Student: The target is a DUF6894 family protein from the Sinorhizobium/Ensifer group. The site combines strands and a helix, with greasy side chains among charged ones. How can a binder cover the first kind while satisfying the second?

The target is: MRRYLFNIYAAGVVSRDEVGRKYPSDGPAVAYGQRIVDELTKDDDYRDAVIDVITASGRLVARLISSEAPLVYHVGQPTRQVSLH

The starting minibinder, of 68 residues, is: MSEKRKATVNIWKAKKEKNRYRAIILVEGEEEPLRAEIAKSEKWVRKIARLLLGEGYEITIYVEEEEN

In silico complex, binder last:
């Protein structure tokens, strides 16, 4: 079991997890973080939410965004082409 | 109706700093808080508490000012 911290960055909020949750490995911890960011980003106020999954020792495991977000790709790519008929 | 577990959200407003709140989310019967953080608004604390607990908990929220 390892403790993972879930820091949330959304709408100018910096929410640092002081407790964390225990998981047997990185995979389950990331899955939990992904569920939370997906739920949070359903709220328009928090569409840009990012969750950092970090070990208690401070190692960044993953930086998570909504699984449905069309990102920089959509904005920075040829919108005229990919707008996608 | 199944018996809902109880959870409390304790929020302490800083007296000397605007937009500084200490928040602790506790679930009945658990030794460690579900989450603890320093937040800039009560709105955020209420949002994250509902998100983490969902609809399965009877949630009571306490708001106080810190003495210092």

Tutor: We can compare substitutions in turn, judging each against the current lead, the best design so far. All structures and binding effects here are computed, and none is measured.

Student: The first round is P to W at position 33, a binder loop residue resting against target V19.

Tutor: It is expected to hurt badly. No reliable bound arrangement emerges, so I can only infer that tryptophan is too bulky or that the loop needs proline's rigidity.

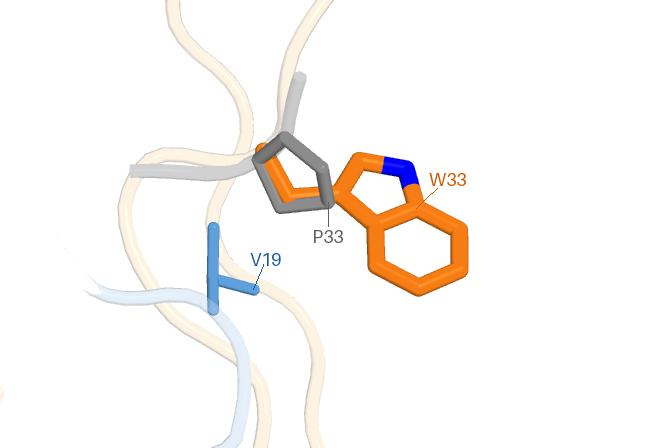
P to W at position 33 near target V19, with the old side chain gray, the new one orange and target residues blue. In every panel, a dashed line is a polar contact in that particular model; the text goes by what most predictions agree on, which may be fewer bonds.

Student: What about E to K at position 32? Binder E32 forms a salt bridge with target R3.

Tutor: The prediction is strongly deleterious. Lysine puts a positive charge near R3, probably turning attraction into repulsion.

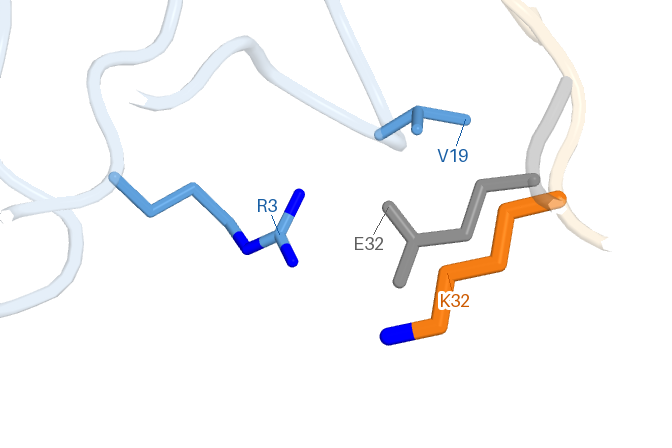
E to K at position 32, with target R3 and V19.

Student: In the binder's helix, L52 touches target I36. What does L to D at position 52 do?

Tutor: It is expected to hurt greatly, and the complex becomes uncertain. Aspartate likely pays heavily for shedding water beside a hydrophobic side chain.

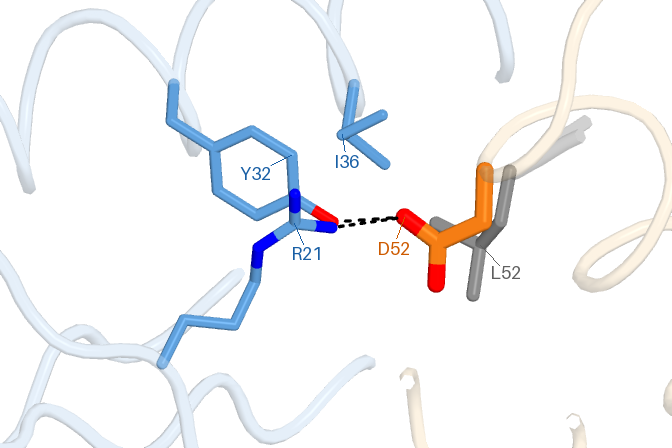
L to D at position 52, with target R21, Y32 and I36.

Student: R35, on the binder's third strand, hydrogen-bonds to the backbone of target F6 and S15 and to the S15 side chain. It also lies against target D17, forming a salt bridge. How does R to Y at position 35 fare?

Tutor: It is predicted to be highly deleterious, with no dependable placement of the binder. A rigid, neutral ring presumably cannot reproduce arginine's charged network.

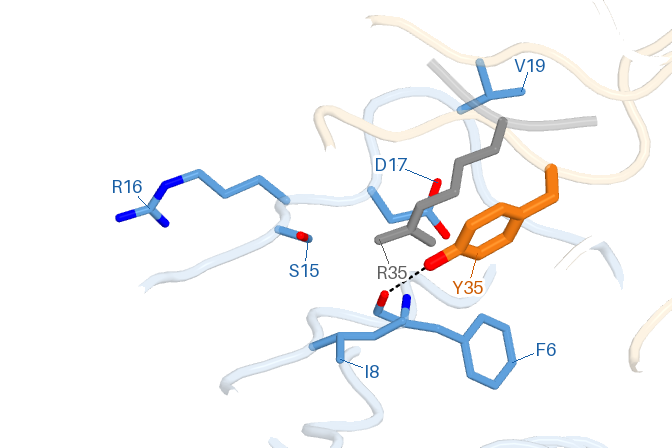
R to Y at position 35, with target F6, S15 and D17.

Student: And R to Q at position 35, with those same contacts at stake?

Tutor: That too is expected to hurt severely, leaving the binding mode unresolved. Glutamine can donate hydrogen bonds, but like tyrosine it lacks the guanidinium group, which seems to be what this spot needs.

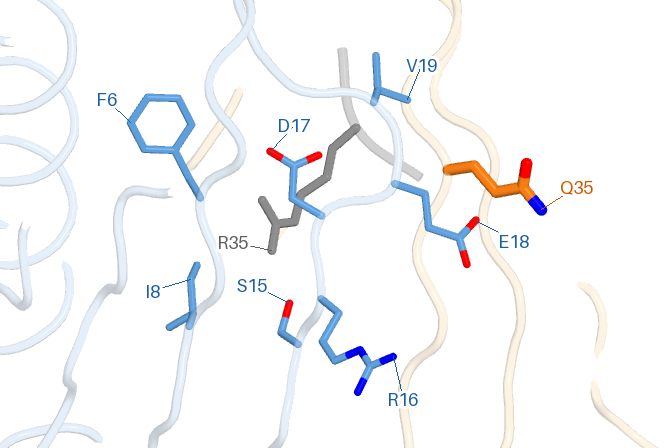
R to Q at position 35, laid onto the earlier design's pose, with target F6, S15 and D17.

Student: Binder K47 lies along target L40, D43 and Y46, pairing its charge with D43. What follows from K to G at position 47?

Tutor: A large predicted loss, without a trustworthy complex. Glycine offers neither charge nor a hydrocarbon stem, and it may also loosen the helix.

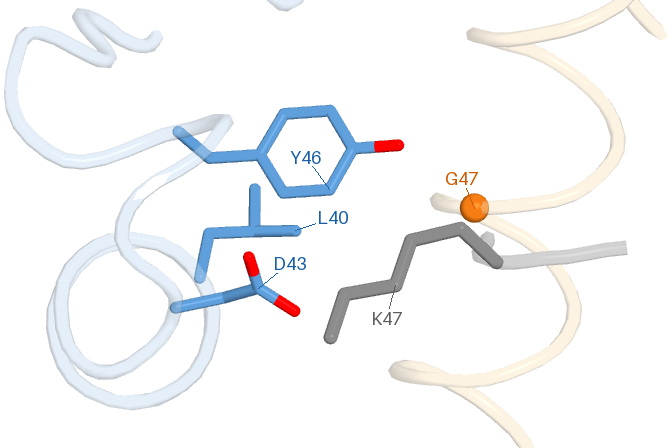
K to G at position 47, with target L40, D43 and Y46.

Student: The next round is A to V at position 36, where the binder's backbone hydrogen-bonds to that of target E18.

Tutor: This is predicted to be strongly deleterious. Valine only grazes target R16 and V19, and the backbone bond disappears. Binder W44 gains contact with target A10 but loses its hydrogen bond to target S15, while binder P33 and I48 part from target V19 and I8, respectively. The branched side chain may push the paired strands apart.

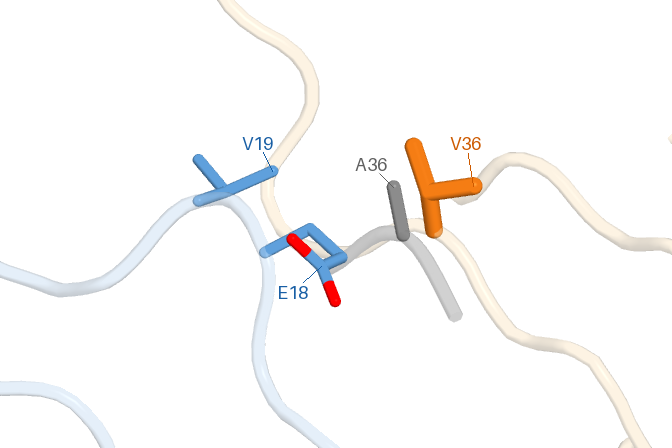
A to V at position 36, with target E18 and V19.

Student: Binder L51 nestles against I36, E39 and L40 on the target's helix. What about L to F at position 51?

Tutor: It is expected to hurt a great deal, and no convincing fit is found. Phenylalanine is still hydrophobic, so size or shape is the likely problem.

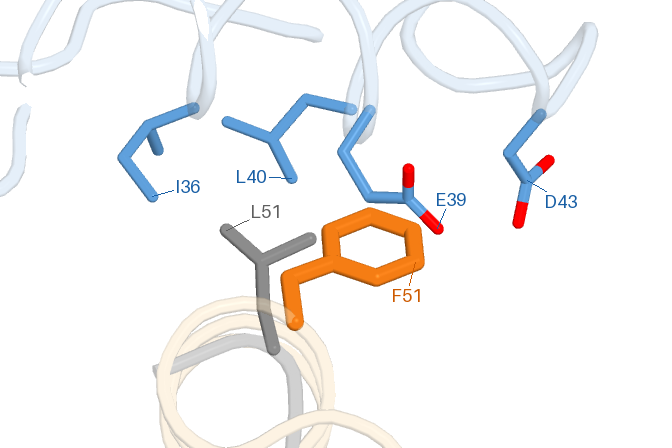
L to F at position 51, with target I36, E39 and L40.

Student: And L to R at position 51, facing that same patch?

Tutor: Again the prediction is highly deleterious, with the binder's placement in doubt. Arginine could in principle pair with target E39, but both substitutions suggest that the patch prefers a compact aliphatic group.

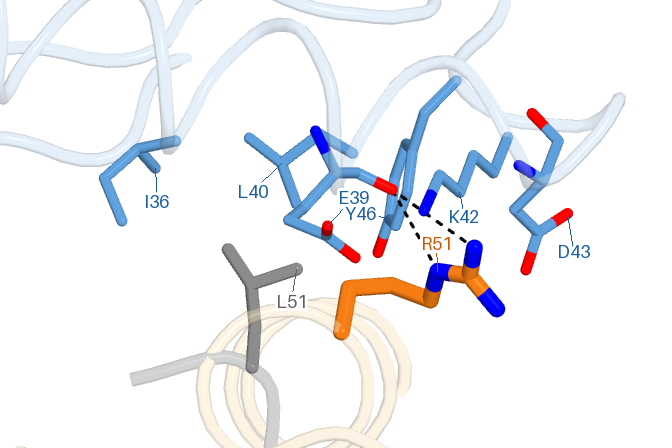
L to R at position 51, with target I36, E39, L40 and D43.

Student: Binder E37 hydrogen-bonds to target S15. How does E to D at position 37 turn out?

Tutor: It is expected to hurt sharply, and the new contacts cannot be read reliably. Since the charge is unchanged, the shorter side chain may simply lack the reach.

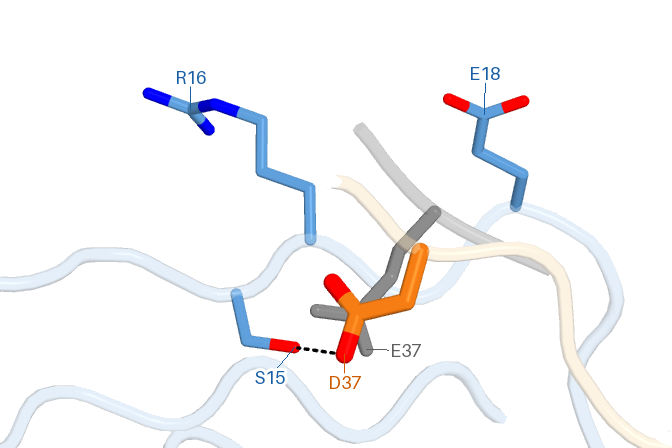
E to D at position 37, with target S15, R16 and E18.

Student: W44, in the binder's helix, touches target I8, V13, S15, L40 and Y46 and hydrogen-bonds to S15. What about W to L at position 44?

Tutor: That is predicted to be beneficial, and the variant becomes the current lead. Leucine touches target V13 and Y46. Binder I38 gains a backbone hydrogen bond with target R16 and contact with target E18, while binder A36 takes over from P33 against target V19. Perhaps the smaller residue lets the strands settle together, outweighing its own lost contacts.

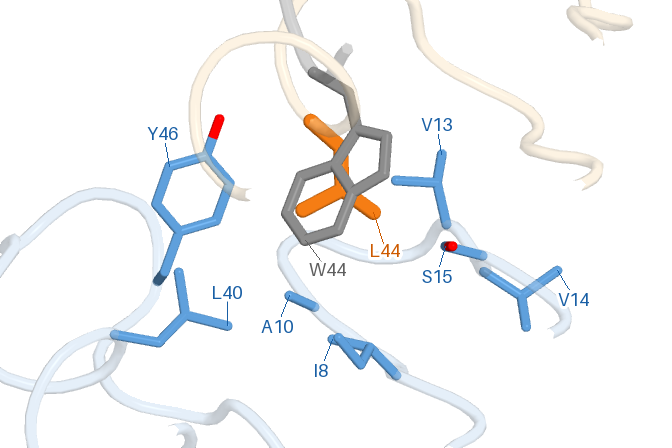
W to L at position 44, with target I8, V13, S15, L40 and Y46.

Student: In that lead, binder loop residue S41 meets target V13. What does S to W at position 41 do?

Tutor: It is expected to hurt badly, yielding no credible bound structure. There is probably too little room for an indole ring just before the binder's helix.

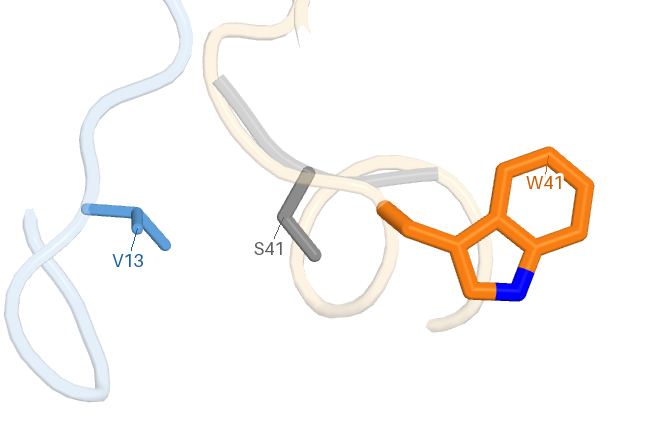
S to W at position 41, laid onto the earlier design's pose, with target V13.

Student: Binder K40 touches target V13 and V14 and pairs backbone to backbone with V14. And K to E at position 40?

Tutor: This substitution is expected to help, so E40 joins L44 in the current lead. Glutamate keeps those contacts and adds a hydrogen bond to the backbone of target V14. That may explain the gain, as a carboxylate can accept hydrogen bonds and charged lysine cannot.

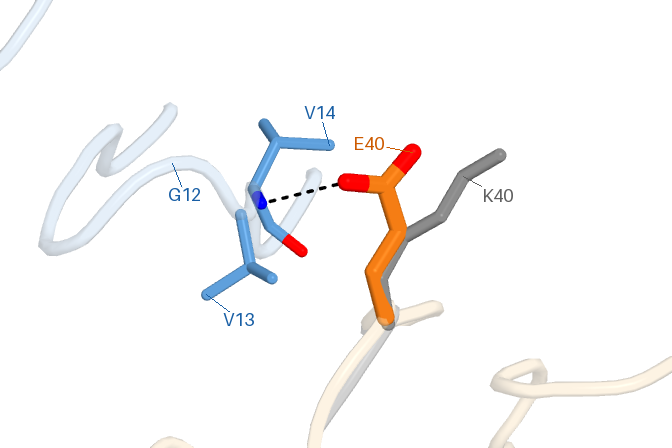
K to E at position 40, with target G12, V13 and V14.

Student: Binder I38 has its backbone bond to target R16 and leans on target E18. What about I to K at position 38?

Tutor: It is predicted to be roughly neutral, and the lead keeps isoleucine. Lysine preserves both contacts, though the salt bridge from binder E32 to target R3 is lost. A position working largely through its backbone may be less selective about side chains.

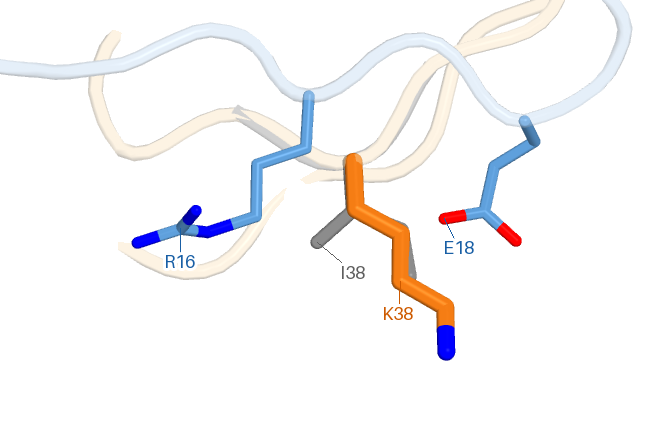
I to K at position 38, with target R16 and E18.

Student: Binder L34 only brushes target R21. How does L to G at position 34 fare?

Tutor: It is expected to hurt. The faint contact with R21 persists, while binder L51 loses touch with target I36. The local contacts don't explain this, but glycine may destabilize the strand and the fold around it.

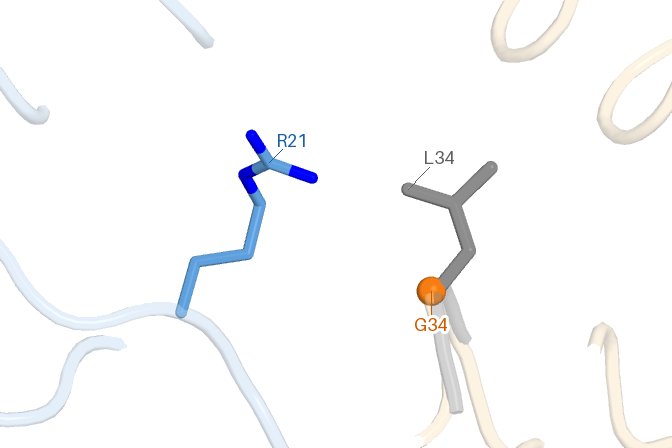
L to G at position 34, with target R21.

Student: What about E to R at position 37, replacing the glutamate that bonds to target S15?

Tutor: The prediction is strongly deleterious, with no well-defined complex. Taken with aspartate, this suggests that the position needs glutamate's particular length, and possibly its charge.

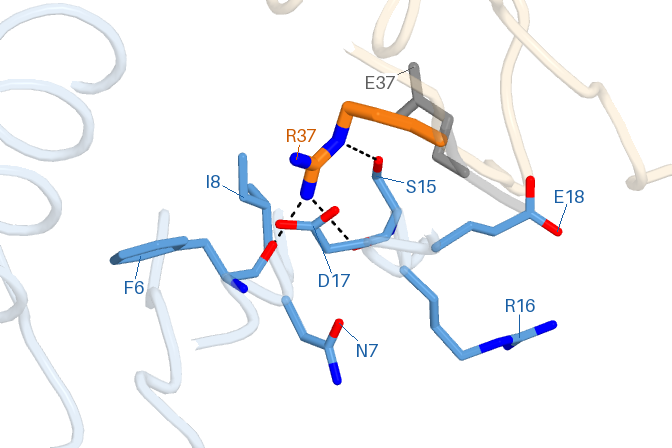
E to R at position 37, with target S15, R16, D17 and E18.

Student: Which design comes out best overall?

Tutor: The one carrying W to L at position 44 and K to E at position 40. It is predicted to be far better than the start, and its interface is modelled with confidence.

Its sequence is: MSEKRKATVNIWKAKKEKNRYRAIILVEGEEEPLRAEIAESEKLVRKIARLLLGEGYEITIYVEEEEN

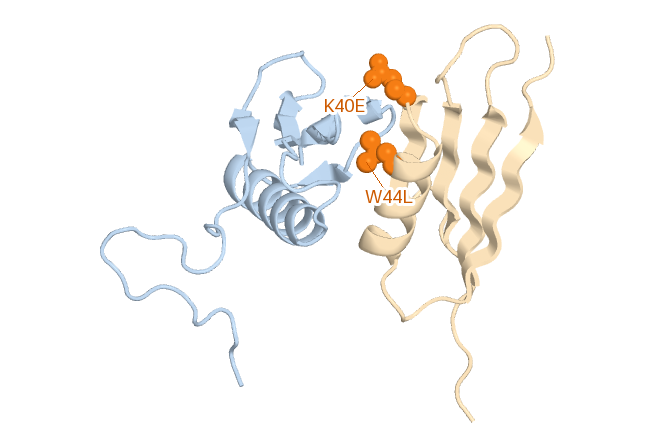
The whole final complex, with the target pale blue, the binder pale orange and the changed side chains, L44 and E40, as orange spheres.

Student: So what does this target want from a binder?

Tutor: The predictions favor a strand and adjoining loop that pair with the target's backbone, joining binder positions 36, 38 and 40 to target E18, R16 and V14. Along this stretch of the binder they prefer arginine at 35, a small alanine at 36 and glutamate at 37 and 40, while 38 accepts isoleucine or lysine.

On the binder's helix they favor leucines, with 44 against target V13, V14 and Y46, 51 against target I36 and L40, and 52 against I36. Complementary charges flank these contacts: binder E32 with target R3, and binder K47 with target D43. Binder K43 also pairs with target D45, and binder I48 touches target I8, though no round tests either.

On the binder, the predictions argue against extra bulk at 33, 36, 41 and 51, glycine at 34 or 47, charge at 51 or 52, a neutral replacement at 35, a shorter acid at 37, and reversed charge at 32 or 37.